# Substitutions at an antibody interface with deoxyadenosine/deoxycytidine kinase

The target is deoxyadenosine/deoxycytidine kinase from *Pectinatus*.

Target sequence: MIITVVGICASGKSTLVKGLRNFGYDAHNIAQEHSCVQKLWQKNQPDLLILLDAQLVSVQKRRRPSWTQERIDIQHERLLNARENCNLYIQTDTLSIDQVLTKAIDYIKNYHIIAAN

Starting design, an antibody Fv with heavy chain (HC) and light chain (LC) each numbered sequentially from its first residue: VH: EVQLVESGGGLVQPGGSLRLSCVASGLDVSEGVMSWVRQAPGKGLEWVSAIKGDHGRTYYSDSVKGRFTISRDSSMNTLYLQMDSLRVEDTAVYFCARRRRPTVPSWKGNPNALAYWGQGTLVTVSS VL: QSVVTQPPSVSAAPGQKVTISCSGGSFNIGGNGVSWYQQLPGTAPKLLIYDDSKRPSGIPDRFSGSKSGTSATLDITGLQTGDEADYYCGTPVFNRFIRVFGGGTKLTVL

In silico complex, binder last:
């Protein structure tokens, strides 16, 4: 099972991928937020697409203090295809790293159970 | 502005085949998620199938899996449902439906609801 | 048989309020945005509510939705005879591209 994680800058993509890999999953980060190619996230033919998001205040607090909403809107534009096609969307603003990882792991575990049936 | 028009319904015997069409205007069938939903006479709505706009991955309810095939033709802007090995319980009005596509202003809105519906085409499976 | 449950019928007089429930589980109602559809006699379904509580343009605010846990609710106030229809809740199941509908609720306006 190939798992791809996309999202805006400072949404926690790399941290989630590391956590999923430590749990034994084949997880990858793809920089869809930096690409005008709407379907870049498809290059590895993922079985699951996870999209991470955050609001401006969180992005500024975490890594991009000079950003405005316009910069987030630009990244959202690049992520529109992923937003439409993702299996799991997580808004990370009020979630800890562990909570985001738990949500993703719970989703993946239940996906395996449902797919086996 | 968006319009979905189903056709191809009719009377067919058990074991027969039928192909439904849904011609779209005001949207691109090759993008987004297109769905078939059916309603047996006097019964509720039942989701049948969907096709994604990416690699065209398809999904089927257990009741039709292996017998029905969803597909689309970009040049004709048309969604299809090929129905094989038809059974009496497949008798229903078949609706074509489409999710609203996300936009940057609507980013937070969940894009799962079926915003657009056709008027349906009746399939009757009877001996 | 539907894994999402609605009462088969509700009724009230014009001007009154009705509540239609939609009960399911964590992989459908609890984990996903809930939508509501109105189906007038002899017509296609029409979207009333999406994402639990949001109204599309053109839907009056006397239609409102809410969700708590694995239960969703459609409220219709100021009932009109034209509201007499079948009402369905719907949601994705676990995989966002597979979905389920409730069994439907027939609203009669007396």
């Amino acid at each position: 099972m190939i798992i791809t994680v996309v999202g805006i800058c400072a949404s926690g993509k790399s941290t989630l991928v590391k956590g999923l890999r430590n749990f034994g999953y084949d997880a990858h980060n793809i920089a869809q937020e930096h690409s005008c190619v709407q379907k870049l996230w498809q290059k590895n033919q993922p079985d699951l697409l996870i999209l991470l998001d955050a609001q401006l205040v969180s992005v500024q607090k975490r890594r991009r203090p000079s950003w405005t909403q316009e910069r987030i809107d630009i990244q959202h534009e690049r992520l529109l295809n992923a937003r439409e096609n993702c299996n799991l969307y997580i808004q990370t603003d009020t979630l800890s790293i562990d909570q985001v990882l738990t949500k993703a792991i719970d989703y993946i575990k239940n996906y395996h159970i449902i797919a086996a049936n | 502005e968006v319009q979905l028009v189903e056709s191809g319904g009719g009377l067919v015997q058990p074991g027969g085949s039928l192909r439904l069409s849904c011609v779209a205007s005001g949207l691109d069938v090759s993008e987004g998620v297109m769905s078939w939903v059916r309603q047996a006479p006097g019964k509720g709505l039942e989701w049948v199938s969907a096709i994604k706009g990416d690699h065209g991955r398809t999904y089927y309810s257990d009741s039709v899996k292996g017998r029905f095939t969803i597909s689309r033709d970009s040049s004709m802007n048309t969604l299809y449902l090929q129905m094989d090995s038809l059974r009496v319980e497949d008798t229903a009005v078949y609706f074509c439906a489409r999710r609203r596509r996300p936009t940057v202003p609507s980013w937070k809105g969940n894009p799962n609801a079926l915003a657009y519906w056709g008027q349906g085409t009746l399939v009757t499976v009877s001996s | 048989q539907s894994v999402v449950t609605q009462p088969p019928s509700v009724s009230a007089a014009p001007g009154q309020k009705v509540t239609i429930s939609c009960s399911g589980g964590s992989f459908n109602i609890g984990g996903n945005g809930v939508s509501w559809y109105q189906q007038l006699p002899g017509t296609a379904p029409k979207l009333l509510i999406y994402d639990d509580s949001k109204r599309p343009s053109g839907i009056p605010d006397r239609f409102s939705g809410s969700k708590s846990g694995t239960s969703a609710t459609l409220d219709i106030t100021g009932l009109q005879t034209g509201d007499e229809a079948d009402y369905y809740c719907g949601t994705p199941v676990f995989n966002r591209f597979i979905r389920v509908f409730g069994g439907g609720t027939k609203l009669t306006v007396l």

The structures and outcomes below were all computed by a structural model; they are plausible, but none has been verified by measurement.

## LC Phe94 to Pro

The first mutant changed a residue in the third CDR loop of the light chain. LC Phe94 packed on target Tyr107, Asn110 and Ile114, and its backbone hydrogen-bonded to Tyr107. The substitution put proline in its place.

When Phe94 to Pro was introduced into the working design, binding to the target was predicted to decline. Pro94 kept only the contact with Ile114. Nearby, HC Arg101 lost its packing on target Glu84, while HC Arg98 gained a salt bridge to it. Proline is smaller than phenylalanine and not aromatic, so the decline probably reflects the lost grip on Tyr107 and Asn110. The working design kept Phe94.

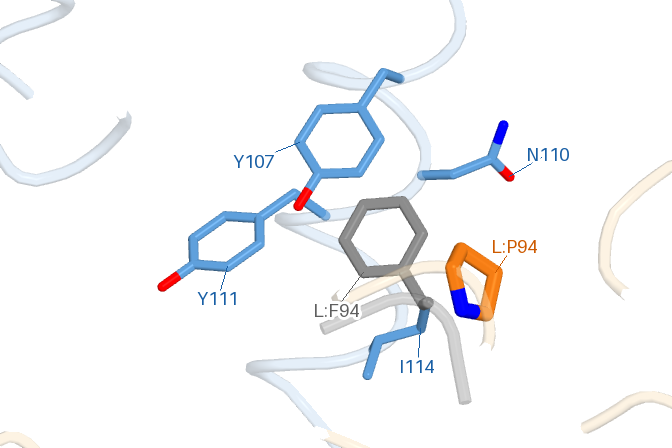
Close-up of LC Phe94 to Pro, with the old side chain in gray, the new one in orange and target residues Tyr107, Asn110, Tyr111 and Ile114 in blue. The close-ups each come from a single predicted structure, whose polar contacts are dashed; the text follows the consensus of the predictions, so the two can differ.

## LC Phe94 to Asn

The same position was then given asparagine, which is small and polar. The residue it replaced was again Phe94, with its packing on Tyr107, Asn110 and Ile114 and its backbone hydrogen bond to Tyr107.

Under the Phe94 to Asn mutant, interaction with the target was predicted to be essentially unaffected. Asn94 kept the backbone hydrogen bond and still packed on Tyr107 and Ile114, losing only Asn110. Enough of the original contact probably survived to offset the loss of the aromatic ring. With no gain predicted, Phe94 stayed.

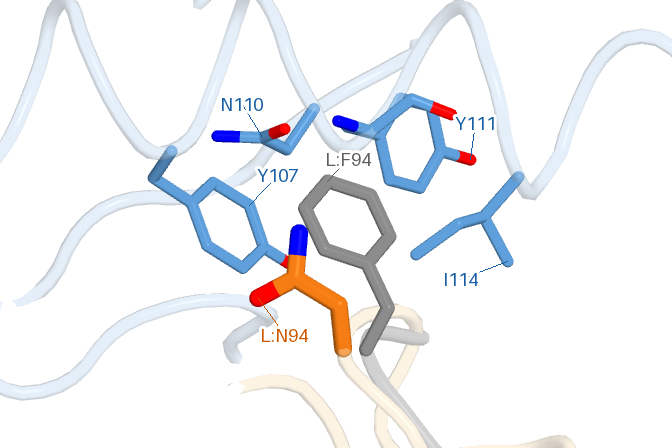
Close-up of LC Phe94 to Asn, with target residues Tyr107, Asn110, Tyr111 and Ile114.

## HC Val104 to Lys

HC Val104 sits in the third CDR loop of the heavy chain. It packed on target Asp73, His76, Glu77 and Leu80, all in helices. The substitution exchanged this compact, nonpolar side chain for a long, positively charged one.

Summed up in a word, Val104 to Lys was predicted to be worse, and by a large margin. The model could no longer place the binder reliably, so no new contacts can be described. Two acidic residues nearby might seem to welcome a lysine, but its length and charge were probably a poor match for a space that had held valine. The working design was unchanged.

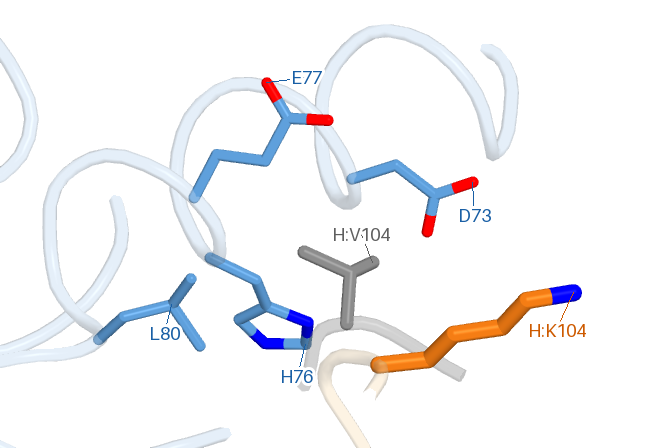
Close-up of HC Val104 to Lys, with target residues Asp73, His76, Glu77 and Leu80.

## HC Trp107 to Phe

HC Trp107, in the same loop, packed on target Leu51, Asp53, His76, Leu79, Leu80, Arg83 and Tyr89. It also hydrogen-bonded to Asp53, His76 and Tyr89, and its backbone hydrogen-bonded to Arg83. The substitution kept an aromatic ring but made it smaller and removed the indole nitrogen.

Affinity of the binder for the target following Trp107 to Phe, with the working design as reference, was predicted to increase. Phe107 packed on the same seven residues and kept the backbone hydrogen bond, although the other three hydrogen bonds were gone. HC Lys108 also lost its packing on target Gln55. The contact changes alone do not explain the gain; a smaller, wholly nonpolar ring may simply have been easier to accommodate. Phe107 was carried forward.

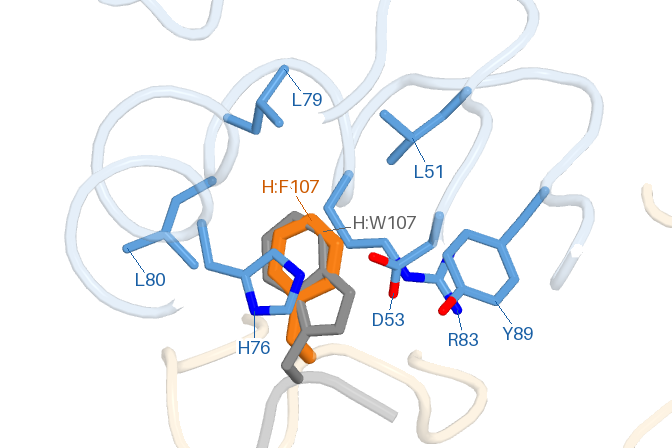
Close-up of HC Trp107 to Phe, with target residues Leu51, Asp53, His76, Leu79, Leu80, Arg83 and Tyr89.

## HC Arg101 to Lys

HC Arg101 packed on target Glu84 and formed a salt bridge with it. Lysine preserved the positive charge but lacked arginine's broad guanidinium group.

When Arg101 to Lys was introduced into the working design, binding was predicted to weaken. Lys101 made only marginal contact with Glu84. HC Arg98 took up a salt bridge with that residue and HC Glu31 gained a hydrogen bond to target Asn81, but LC Phe97 lost its packing on Asn85. Weaker engagement of Glu84 by residue 101 is a likely contributor, though the replacement salt bridge leaves some doubt. Arg101 was retained.

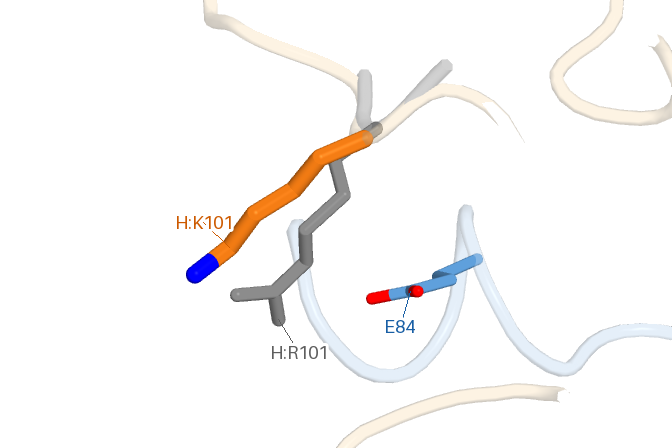
Close-up of HC Arg101 to Lys, with target residue Glu84.

## HC Pro102 to Asp

Next to Arg101, HC Pro102 packed on target Arg83 and Glu84. The substitution replaced its rigid, nonpolar ring with a flexible, negatively charged side chain.

Under the Pro102 to Asp mutant, interaction with the target was predicted to be strongly disfavoured. No trustworthy placement of the binder emerged, so its contacts cannot be compared. The loss of proline's rigidity and nonpolar surface is one plausible cause. Pro102 remained in the working design.

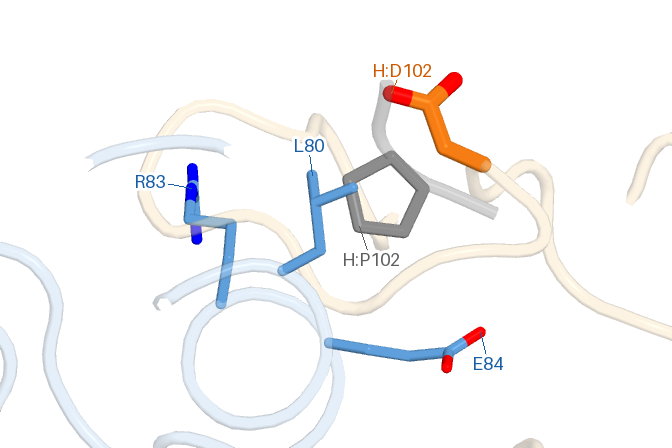
Close-up of HC Pro102 to Asp, with the mutant laid onto the earlier design's pose and target residues Leu80, Arg83 and Glu84.

## HC Arg57 to Asp

HC Arg57 lies in the second CDR loop of the heavy chain. In the working design it packed on target Asp47 and formed a salt bridge with it. Aspartate reversed the binder's charge at this point.

In a word, Arg57 to Asp was predicted to be neutral. Asp57 made no lasting contact with the target, as might be expected of an acidic residue facing another acid. The lost salt bridge had apparently contributed little to the predicted binding. The working design kept Arg57.

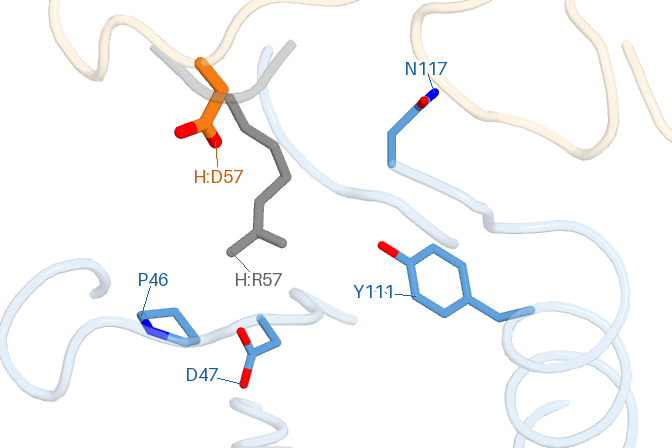
Close-up of HC Arg57 to Asp, with target residues Pro46, Asp47, Tyr111 and Asn117.

## HC Gly109 to Thr

HC Gly109, two residues beyond Phe107, met the target through a backbone hydrogen bond to Arg83. Threonine added a branched, polar side chain where there had been none.

Affinity following Gly109 to Thr, relative to the working design, was predicted to increase. Thr109 kept the backbone hydrogen bond. Elsewhere, the salt bridges from HC Glu31 to target Lys39 and from HC Arg57 to Asp47 disappeared. The contacts therefore do not account for the improvement. Threonine is less flexible than glycine, so it may have steadied the loop. Thr109 joined Phe107 in the working design.

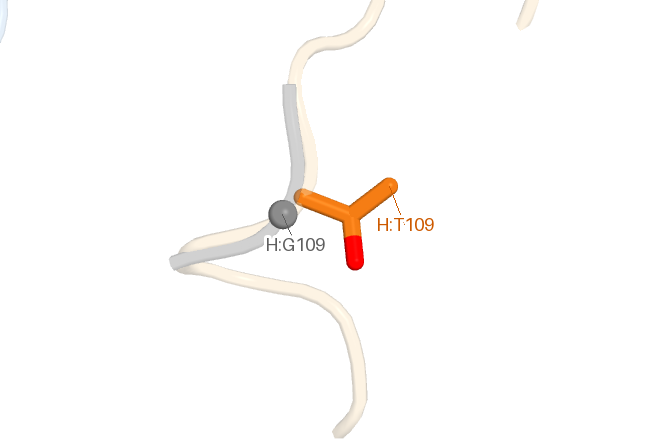
Close-up of HC Gly109 to Thr, with no target residue close enough to be drawn.

## HC Arg101 to Lys with LC Phe94 to Leu

This mutant combined two substitutions. HC Arg101 again packed on and formed a salt bridge with Glu84. LC Phe94 now packed on Tyr107, Asn110 and Tyr111, and leucine would keep it nonpolar without the aromatic ring.

When the pair was introduced into the working design, binding was predicted to hold steady. Lys101 scarcely met Glu84, while Leu94 packed on Tyr107 and Asn110 and gained a backbone hydrogen bond to Tyr107. LC Arg96 moved out of its like-charge proximity to target Arg83 and hydrogen-bonded to the backbone of Glu84. These gains may have balanced the weaker contact at residue 101, but the pair does not reveal either substitution's share. Neither was adopted.

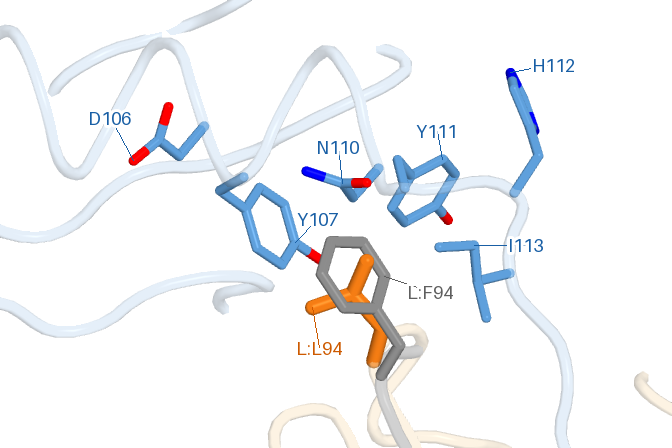
Close-up of LC Phe94 to Leu from the paired mutant, with target residues Asp106, Tyr107, Asn110, Tyr111, His112 and Ile113.

## HC Arg100 to Trp with HC Pro102 to Gln

Two more substitutions were made together. HC Arg100 had only marginal contact with Glu84; tryptophan replaced its charge with a large aromatic surface. HC Pro102 packed on Arg83 and Glu84; glutamine was polar and more flexible.

Under this double mutant, interaction with the target was predicted to be strongly disfavoured. Yet Trp100 touched Glu84 as slightly as before, and Gln102 packed on the same two residues as proline. HC Arg57 regained its salt bridge with Asp47 and LC Arg96 packed on Cys86, while HC Phe107 lost contact with Leu80. These contacts do not explain so large a drop, and the two substitutions cannot be separated. Arg100 and Pro102 both stayed.

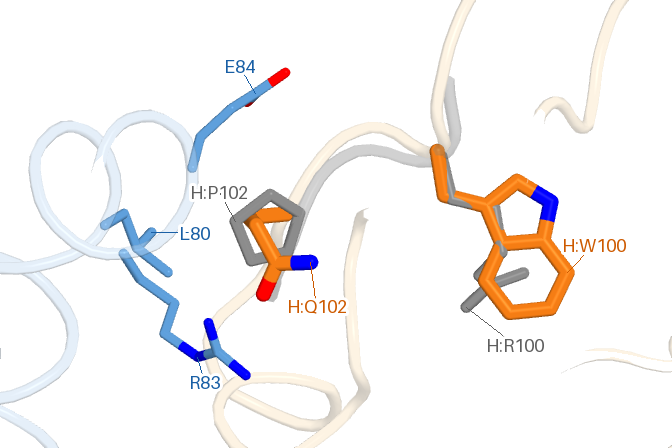
Close-up of HC Pro102 to Gln and HC Arg100 to Trp, with target residues Leu80, Arg83 and Glu84.

## LC Arg96 to Asn

LC Arg96 packed on target Asn87 but lay close to Arg83, which carries the same charge. Asparagine was shorter and neutral.

The one-word summary of Arg96 to Asn was again a prediction: neutral. Asn96 hydrogen-bonded to the backbone of Cys86 and no longer set two positive charges near each other. Relief from that repulsion may have been offset by the lost packing on Asn87. Arg96 was left in place.

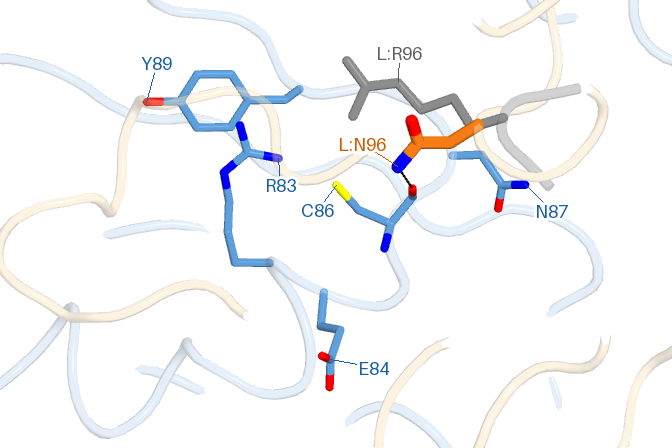
Close-up of LC Arg96 to Asn, with target residues Arg83, Glu84, Cys86, Asn87 and Tyr89.

## LC Val93 to Leu with LC Arg99 to Ser

Both substitutions fell in the third light-chain CDR loop, at residues without lasting target contact. Leucine enlarged a nonpolar side chain; serine replaced a long, charged one with a small, neutral one.

Affinity following this double substitution, with the working design as reference, was predicted to increase. Neither new residue touched the target. However, LC Arg96 gained a hydrogen bond to the backbone of Glu84 and left its unfavourable position near Arg83, while HC Arg99 lost its own hydrogen bond to the Glu84 backbone. The benefit may have come indirectly, through Arg96, but the substitutions were not tested apart. Leu93 and Ser99 were carried forward together.

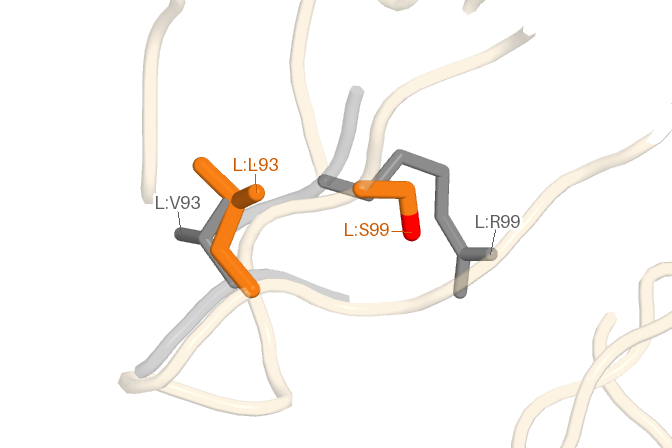
Close-up of LC Val93 to Leu and LC Arg99 to Ser, with no target residue close enough to be drawn.

## HC Gly53 to Glu

HC Gly53, in the second heavy-chain CDR loop, only grazed target Lys39 and Asn85. Glutamate introduced length and a negative charge.

When Gly53 to Glu was introduced into the working design, predicted binding stayed about the same. Glu53 formed a salt bridge with Lys39 but also came near Glu84, a like charge. Neighbouring HC Asp54 gained a hydrogen bond to Gln42 and a backbone hydrogen bond to Asn85. Attraction to Lys39 and repulsion from Glu84 may have largely cancelled. Gly53 was kept.

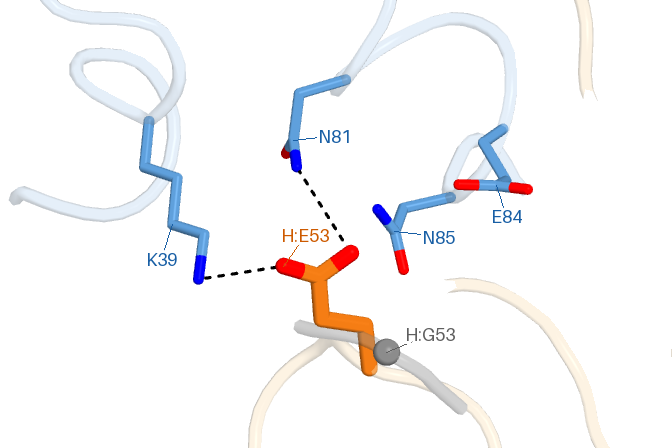
Close-up of HC Gly53 to Glu, with target residues Lys39, Asn81, Glu84 and Asn85.

## HC Phe107 to Pro

HC Phe107 packed on Leu51, Asp53, His76, Leu79, Leu80, Arg83 and Tyr89, with a backbone hydrogen bond to Arg83. Proline offered a smaller, nonaromatic ring.

Under the Phe107 to Pro mutant, interaction with the target was predicted to be strongly disfavoured. The model lost any dependable arrangement of the complex. Proline probably could not replace the broad aromatic contact at this position. Phe107 remained.

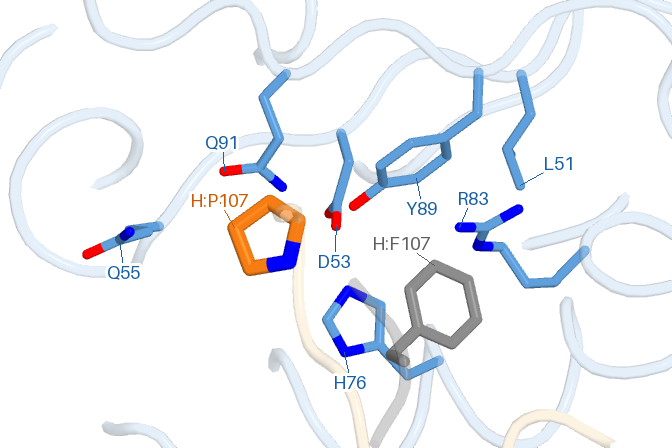
Close-up of HC Phe107 to Pro, with the mutant laid onto the earlier design's pose and target residues Leu51, Asp53, Gln55, His76, Arg83, Tyr89 and Gln91.

## LC Phe94 to Leu

Leucine was also placed at LC position 94 by itself. Phe94 packed on Tyr107, Asn110 and Ile114 in the working design.

In a word, Phe94 to Leu was predicted to be neutral. Leu94 packed on the same three residues and added a backbone hydrogen bond to Tyr107, while LC Phe27 gained packing on Asn110. A medium-sized nonpolar side chain apparently served about as well as the aromatic one. Phe94 was retained.

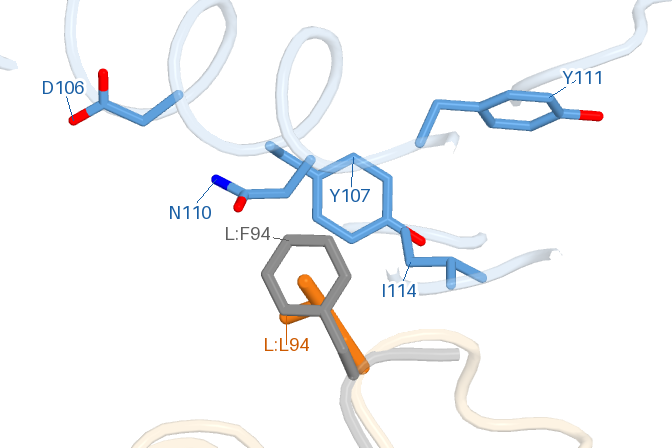
Close-up of LC Phe94 to Leu, with target residues Asp106, Tyr107, Asn110, Tyr111 and Ile114.

## The final design

The best design overall combined HC Trp107 to Phe and HC Gly109 to Thr with LC Val93 to Leu and LC Arg99 to Ser. Its binding was predicted to be far better than that of the starting design.

Final design: VH: EVQLVESGGGLVQPGGSLRLSCVASGLDVSEGVMSWVRQAPGKGLEWVSAIKGDHGRTYYSDSVKGRFTISRDSSMNTLYLQMDSLRVEDTAVYFCARRRRPTVPSFKTNPNALAYWGQGTLVTVSS VL: QSVVTQPPSVSAAPGQKVTISCSGGSFNIGGNGVSWYQQLPGTAPKLLIYDDSKRPSGIPDRFSGSKSGTSATLDITGLQTGDEADYYCGTPLFNRFISVFGGGTKLTVL

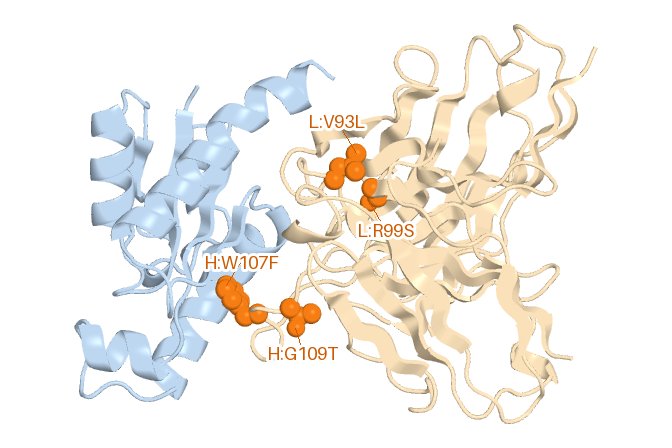
The whole final complex, with the target in pale blue, the binder in pale orange and the side chains that differ from the start as orange spheres.

## What this target wants from a binder

The predictions favor a heavy-chain third CDR loop that carries the centre of the interface. Position 107 needs an aromatic side chain: phenylalanine was preferred to tryptophan, and proline was strongly disfavoured. Position 104 suits compact, nonpolar valine, and lysine should be avoided. Proline is the safest choice at 102. Aspartate was predicted to be far worse there, and glutamine failed in company with Trp100, so its own effect is unknown.

At 101, arginine is favored for its salt bridge with target Glu84. Lysine was worse alone but neutral alongside LC Leu94 in a later working design, so the preference is not absolute. Threonine is favored over glycine at 109, although its contacts do not show why.

On the light chain, position 94 tolerates phenylalanine, leucine or asparagine against the target's Tyr107 helix, but not proline. Position 96 accepts arginine or asparagine; either can hydrogen-bond to the target backbone, and arginine is best kept away from Arg83. Leu93 and Ser99 are favored as a pair, with their separate contributions unresolved.

The heavy chain's second CDR loop adds contacts through Lys52, Asp54 and His55, which were not varied. Changes of charge at 53 and 57 made little predicted difference, so a new salt bridge at this edge should not be assumed to improve binding.